Fitting a minibinder to a helical face of a CsbD-like protein

A helix rich in alanine, glycine and charged residues is a difficult thing to hold. Its polar groups are already well served by water, and it offers few large nonpolar side chains for a partner to bury. This is the problem posed by the target, a CsbD-like domain-containing protein from Nesterenkonia, to a helical minibinder of 82 residues.

Target sequence: MGLGDKFDAAKDQVSGQAKEAAGKATGDKRTEGEGKAQDLQGKVKETAENVKDTAGDLKDAAKGFTDNFKK

Starting binder: SSPLKVIMNIRRIIRRLANDLRVAAENGDMSDKEIESIRSSVIDMADIVDALIKVASKEGKALLKDARKDLKKMVKILKKLQ

Predicted structure:
């Protein structure tokens, strides 16, 4: 197994653990009412969509950091 | 596991990757294709960490900022290799 495969597997682990954290936060809020759980789920969903959008915005807004990624 | 413990695990994974990349770079054992694959994974993890920082507790943010620092180190190493 090469180092590239190790990094790819680690990226999947990080992604899965991020989802686990979001799910636990949502579960913690279930007992307080439907409205609070729905708001938390909406914030989690917004964060996930921002990850999709942030790749482009990160490239534009943080040029120094983005330039480091290009190479 | 609690949300904080999950974030601690993520930080630990990323710290280990930074060490592994530093060692591999010192040994000179990586092809251009492998470097590009690693860079793609590093970019993906940076996006996830930045997203988590926006919603994490104070303690979680501190750990995630440490992880972001390690990701920046990895970007520097990859840049020198290319």
């Amino acid at each position: 197994m090469g180092l590239g495969d190790k990094f790819d597997a680690a990226k999947d682990q990080v992604s899965g653990q991020a989802k686990e954290a979001a799910g636990k936060a949502t579960g913690d809020k279930r007992t307080e009412g439907e409205g609070k759980a729905q708001d938390l789920q909406g914030k989690v969903k917004e964060t996930a969509e921002n990850v999709k959008d942030t790749a482009g915005d990160l490239k534009d807004a943080a040029k120094g950091f983005t330039d480091n990624f290009k190479k | 596991s609690s949300p904080l413990k999950v974030i601690m695990n993520i930080r630990r994974i990323i710290r280990r990757l930074a060490n592994d990349l530093r060692v591999a770079a010192e040994n000179g054992d990586m092809s251009d294709k492998e470097i590009e694959s690693i860079r793609s994974s590093v970019i993906d993890m940076a996006d996830i960490v930045d997203a988590l920082i926006k919603v994490a507790s104070k303690e979680g943010k501190a750990l995630l900022k440490d992880a972001r620092k390690d990701l920046k180190k990895m970007v520097k190493i990859l840049k020198k290799l290319q």

All structures here, and the direction of every change in binding, come from computation and have not been checked by measurement.

Residues belong to the binder unless labelled as the target's. At the start, helices 1 and 2 lie along the target's N-terminal region. L17, L21, I38, S41 and V42, joined by M74 of helix 3, gather around target F7, while I10, I13, M45 and I48 meet target V14. D20 forms a salt bridge with target K6, and E34 hydrogen-bonds to the target backbone. Each candidate is made from the working design, the best so far, and compared with it.

(1) S41→A/V55→Y is predicted to leave the stability of the complex about unchanged. In helix 2, A41 keeps the serine's contact with target F7 and adds target K11 as the pose shifts. Neither valine nor tyrosine at position 55 steadily engages the target. The serine hydroxyl appears dispensable, and the starting design stays.

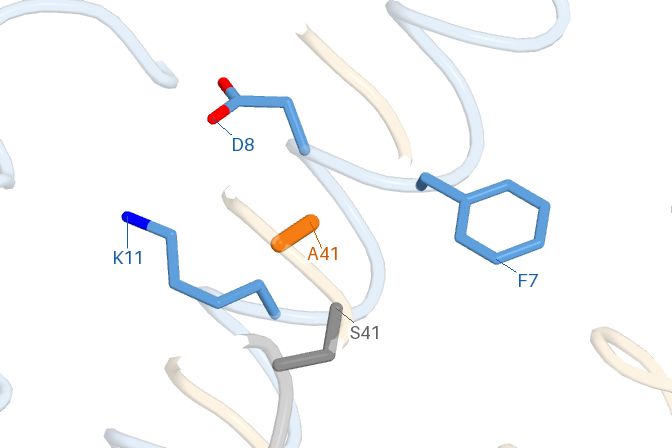
S41→A beside target F7, D8 and K11, with the old side chain gray, the new one orange and target residues blue. Throughout, dashed lines are the polar contacts of just the one model drawn; some don't hold up in repeat predictions, and the text doesn't count them.

(2) The N9→D/I10→R variant is expected to bind far less strongly. In helix 1, N9 only grazes target Q17, whereas I10 rests against target V14 and Q17. The variant cannot be placed reliably, so its contacts are unknown. Burying a charged arginine beside a valine is a plausible cost, though the aspartate may contribute.

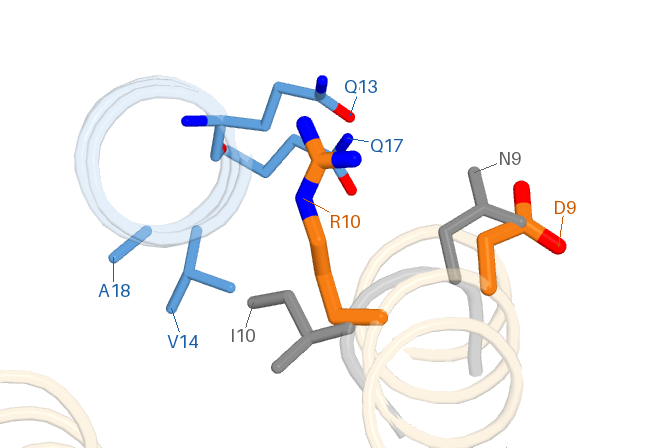
N9→D/I10→R laid onto the earlier design's pose, near target Q13, V14, Q17 and A18.

(3) The V6→A/L17→F/M45→I mutant looks, as modelled, like a step backward. A6 keeps target Q17 but no longer reaches target A21. F17 adds target K6, I45 adds target A10, and N9 gains a hydrogen bond to target Q17, but the D20 salt bridge disappears. The losses may outweigh the gains, although no single substitution can be blamed.

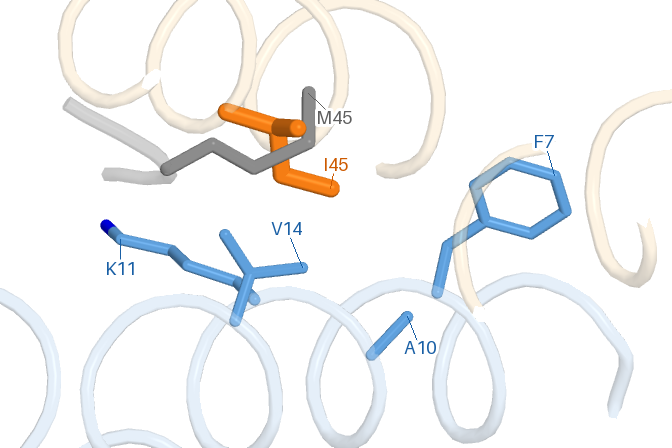
M45→I with target F7, A10, K11 and V14.

(4) For predicted binding, V42→L/A51→N/V55→D is inconsequential. L42 meets target F7 just as valine does, suggesting room for a slightly larger aliphatic group. Farther along helix 2, positions 51 and 55 make no lasting target contact before or after.

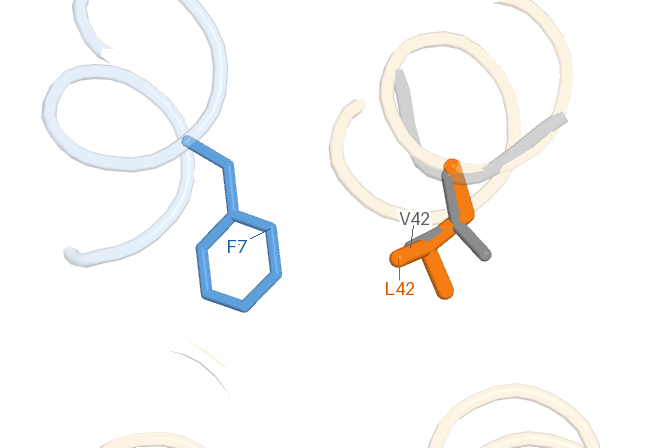
V42→L beside target F7, with the old binder laid onto the new pose.

(5) The computed outcome of L21→Q/K54→H is a complex about as stable as before. Q21 still lies against target F7, and position 54 stays out of the interface. E34 and I38 lose target G4 while M30, in the loop, picks up target L3, perhaps an even exchange.

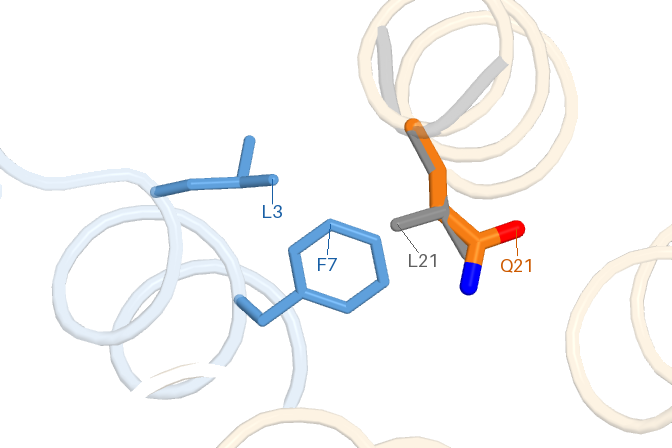
L21→Q near target L3 and F7, with the old binder laid onto the new pose.

(6) The P3→I variant is predicted to bind about as strongly. Proline, early in helix 1, only brushes target A21 and K24; isoleucine settles against target A21 and A25. The contacts do not explain why this closer fit earns nothing, and the substitution is not kept.

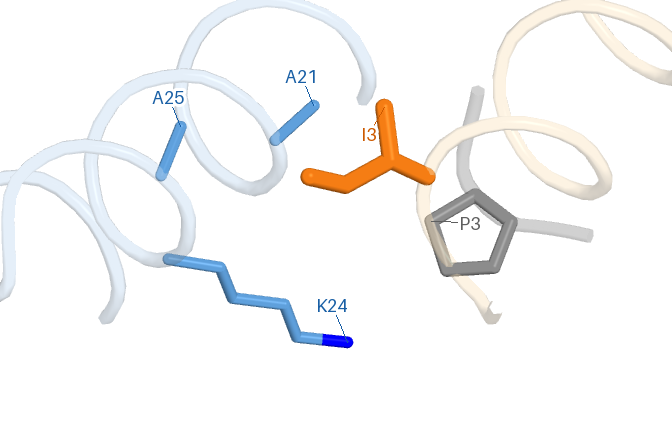
P3→I with target A21, K24 and A25.

(7) The S2→D/V6→I mutant looks like an improvement in the prediction. I6 retains the valine's contacts with target Q17 and A21 and extends to target E20 and K24, while D2, where serine had no steady contact, just skims target K24. The pose shifts, bringing I10 to target A18 and L52 to target A22 and taking I48 off target V14. The extra carbon plausibly covers more of the nonpolar stems of the charged residues, though neither substitution is tested alone. This becomes the working design.

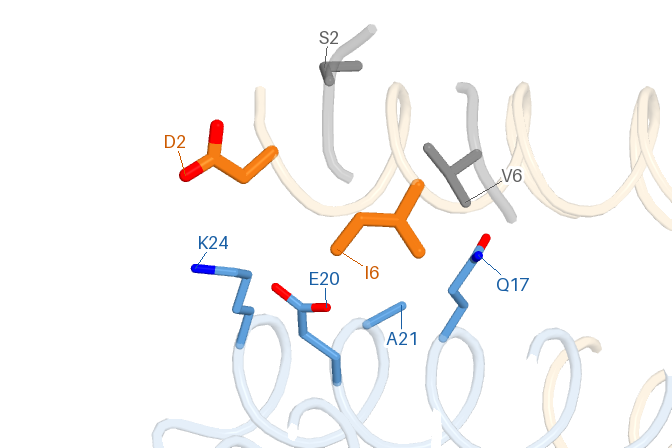
S2→D/V6→I with target Q17, E20, A21 and K24.

(8) For modelled binding, P3→I/E34→A/I48→M is beneficial. I3 adds target A25 to the proline's contact with target K24, and M48 reaches beyond target S15 to target A18 and K19. A34 gives up the hydrogen bonds to the backbone of target L3 and G4, which thus appear inessential. I14 also takes over from I10 against target V14. The credit cannot be divided, and all three substitutions are carried forward.

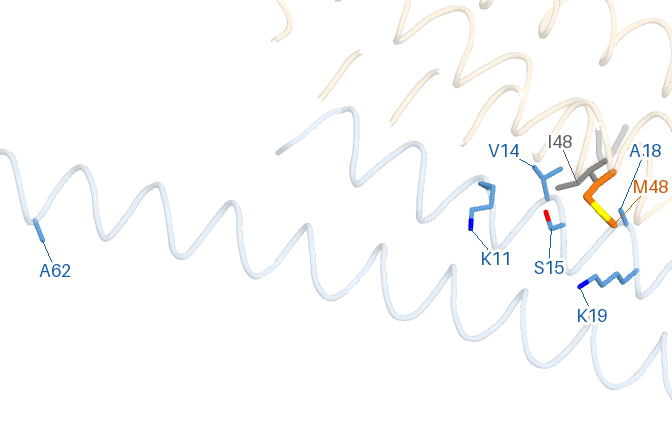
I48→M with target K11, V14, S15, A18, K19 and A62.

(9) I3→P/I6→M/D29→P is predicted to destabilize the complex. P3 trades target A25 for target A21, M6 loses target Q17, and loop position 29 has no steady contact either way. Poorer coverage by helix 1 is one reading, but proline and isoleucine scarcely differ in candidate 6, and a stiffened loop could also matter.

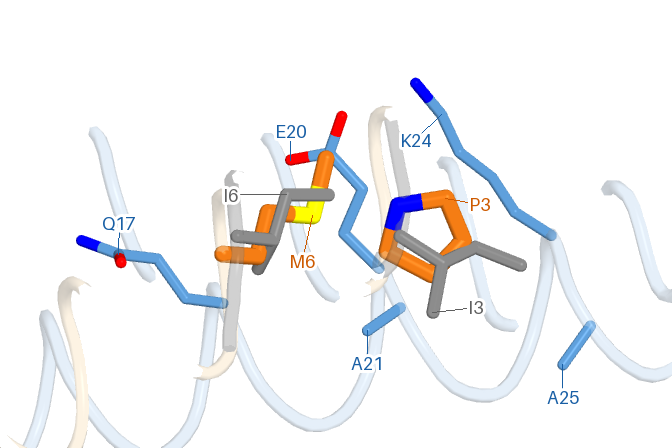
I3→P/I6→M with target Q17, E20, A21, K24 and A25.

(10) The I6→M/I13→L/L17→F variant is expected to bind about as strongly as the working design. M6 again loses target Q17, L13 keeps target V14 and adds target Q13, and F17 keeps target F7 and A10. L21 gains target F7 as V42 loses it. These exchanges preserve nonpolar character, which may explain their tolerance, and they caution against blaming M6 alone for candidate 9.

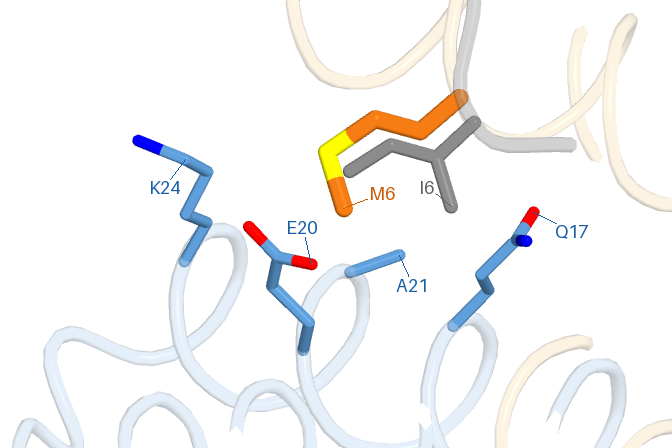
I6→M with target Q17, E20, A21 and K24.

(11) The I14→A mutant looks, by computation, like a large step backward. Isoleucine in helix 1 touches target V14; alanine makes no steady contact, and the pose shifts. Here the effect belongs to one substitution. The larger side chain probably helps bury the target's valine and may also brace the binder's own helices.

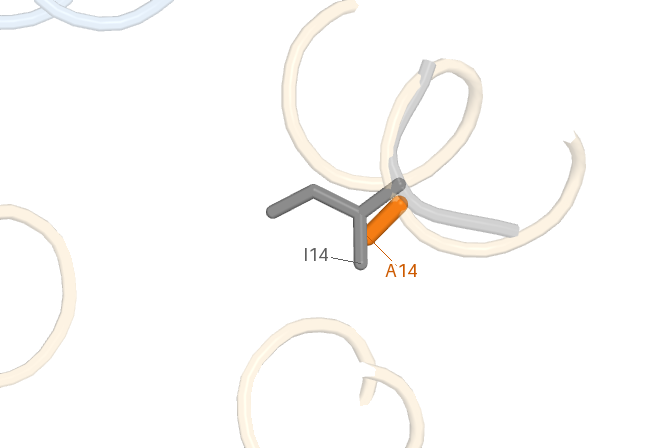
I14→A, with the old binder laid onto the new pose and no target residue close enough to draw.

(12) For predicted binding, M30→F/M45→V/V55→N is very harmful. F30 sits more closely on target L3, but V45 loses target V14, as does I14, and N55 gives up the contacts V55 now makes with target A22 and T26. New salt bridges, from D2 to target K24 and D44 to target K11, do not compensate. As in candidate 3, a β-branched residue may be a poor stand-in for the long, flexible M45, but neither case isolates it.

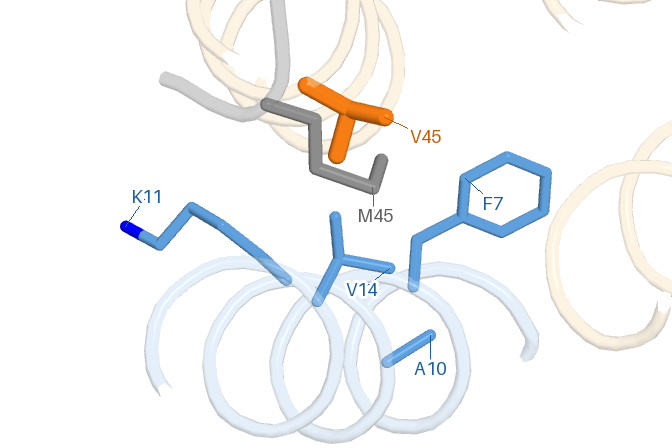
M45→V with target F7, A10, K11 and V14.

(13) The computed outcome of L21→V/S41→F is a greatly destabilized complex. V21 rests on target F7, which leucine only grazes, and F41 adds target A10 to the serine's contacts with target F7 and K11. However, the pose shifts, parting I14 from target V14 and V42 from target F7. Since alanine is tolerated at position 41, the bulky ring may be acting as a wedge, though V21 could share responsibility.

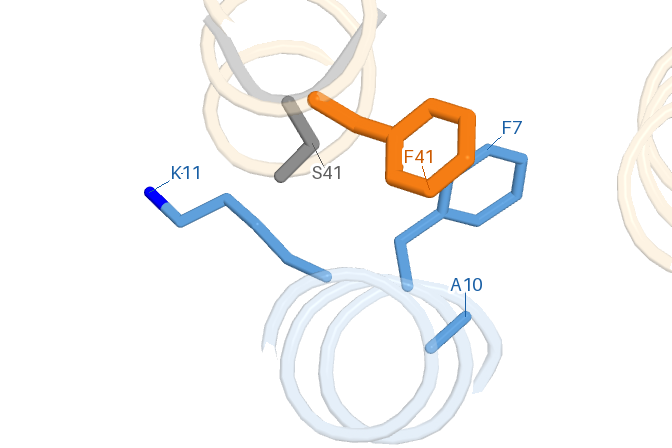
S41→F near target F7, A10 and K11, with the old binder laid onto the new pose.

(14) The I10→V/I13→F variant is predicted to bind about as strongly. The shorter V10 keeps target Q17 but loses target A18, while F13 spreads from target V14 onto target A10 and Q13. Surface gained on one helical turn may offset that lost on its neighbour.

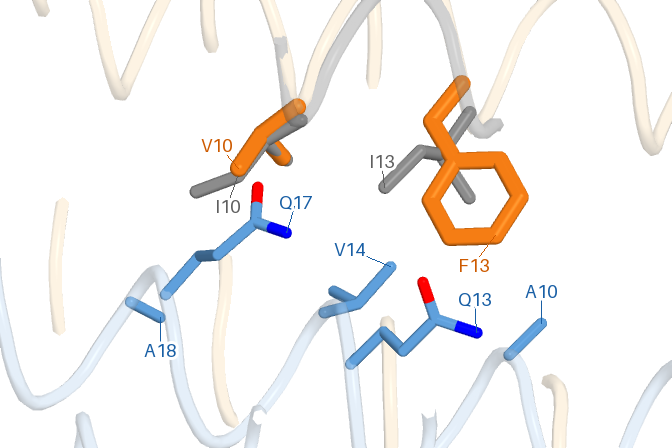
I10→V/I13→F with target A10, Q13, V14, Q17 and A18.

(15) The I6→R/L21→T/M48→Y mutant looks like a setback in the model. The binder adopts a different pose. R6 leaves the patch around target A21 for a hydrogen bond to target T54 and a salt bridge with target D57; Y48 meets target A48, V51 and K52; and T21 brushes target L40. The more polar face presumably suits the original site less well.

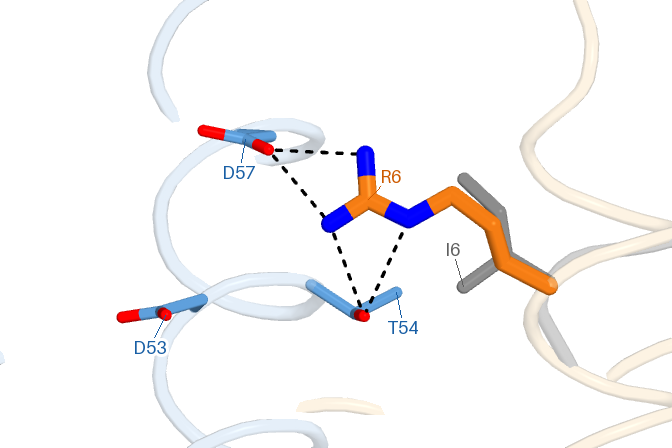
I6→R near target D53, T54 and D57, with the old binder laid onto the new pose.

(16) For computed binding, I6→F/I10→L is severely harmful. The isoleucines together cover target Q17, A18, E20, A21 and K24, whereas the variant yields no trustworthy arrangement to inspect. Both replacements are nonpolar, so shape seems to matter at one or both positions.

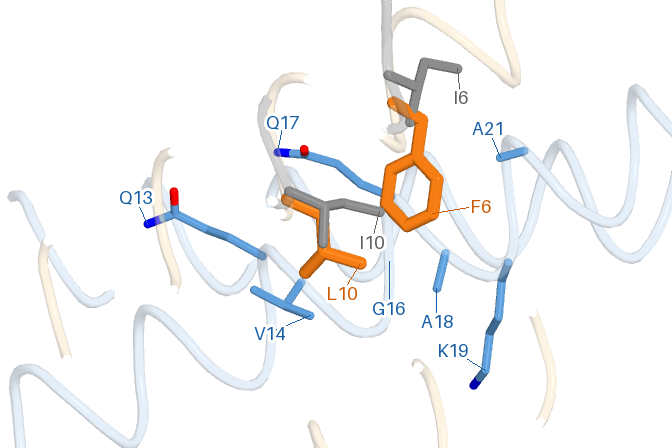
I6→F/I10→L laid onto the earlier design's pose, near target V14, Q17, A18 and A21.

(17) M48→A is predicted to stabilize the complex. Alanine keeps target S15 and relinquishes target A18 and K19, so the contacts alone do not explain the gain. Alanine favors a helix and has no flexible chain to immobilize, which may help. Candidate 8 may therefore owe its gain to something other than methionine. A48 enters the working design.

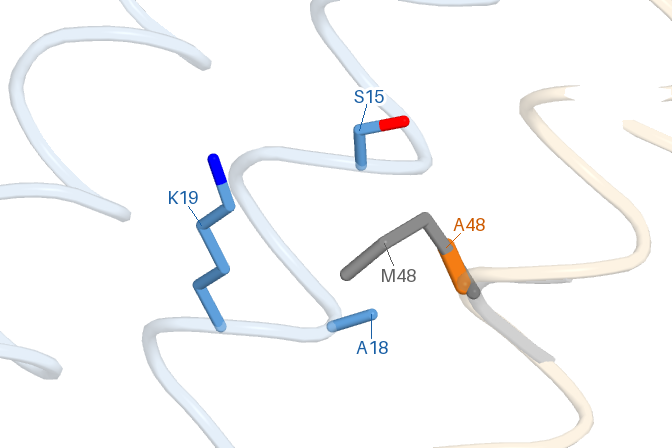
M48→A with target S15, A18 and K19.

(18) The V55→T variant is expected to bind about as strongly. Valine lies against target A22 and T26, while the similarly shaped but more polar threonine only skims target A22 and A25; L17 also loses target K6. This edge of the interface appears forgiving, and V55 stays.

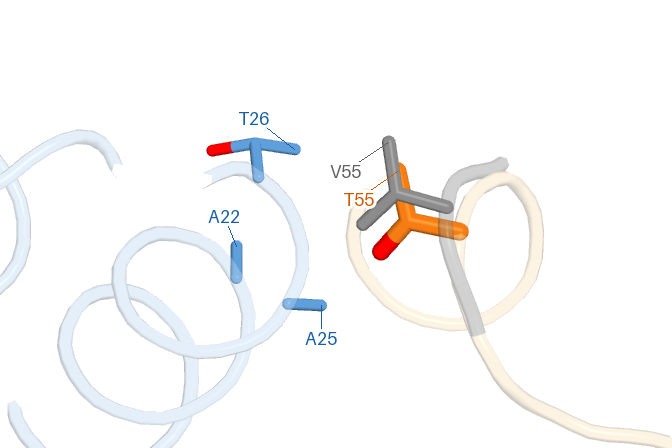
V55→T with target A22, A25 and T26.

The best design is candidate 17, which differs from the start by S2→D/P3→I/V6→I/E34→A/I48→A. It is predicted to bind far better than the starting binder, through a confidently modelled interface.

Final binder: SDILKIIMNIRRIIRRLANDLRVAAENGDMSDKAIESIRSSVIDMADAVDALIKVASKEGKALLKDARKDLKKMVKILKKLQ

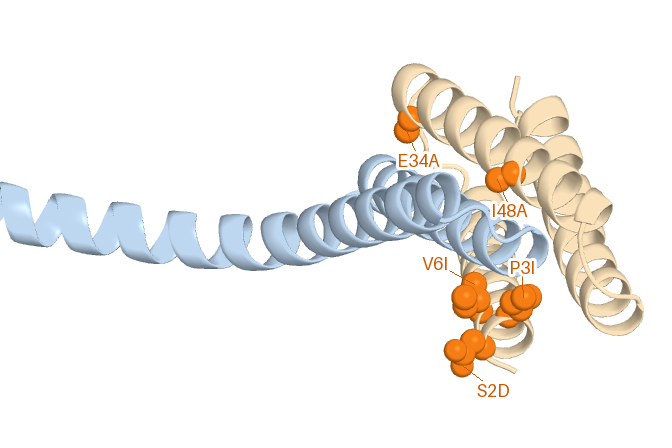
The final complex, with the target pale blue, the binder pale orange and side chains that differ from the start as orange spheres.

The predictions favor a largely nonpolar face that follows the target from its L3 to its T26. Around target F7, this means L17, I38, V42 and M74, with a small residue at position 41. Target V14 is covered by I13, I14 and M45. The evidence for a substantial nonpolar side chain is clearest at position 14 and suggestive at 45, while 13 accepts leucine or phenylalanine. Along the target's alanine-rich stretch, the favored residues are isoleucine at 3, 6 and 10, supported by L52 and V55, with alanine preferred to methionine at 48. At the rim, D20 pairs with target K6 and N9 hydrogen-bonds to target Q17.

The predictions disfavor trimming I14 to alanine. On the weaker evidence of combined substitutions, they also disfavor arginine at 6 or 10, alanine or phenylalanine at 6, leucine at 10, a bulky ring at 41 and β-branched residues at 45. Added contacts and salt bridges appear to count for little when the fit around target V14 is lost.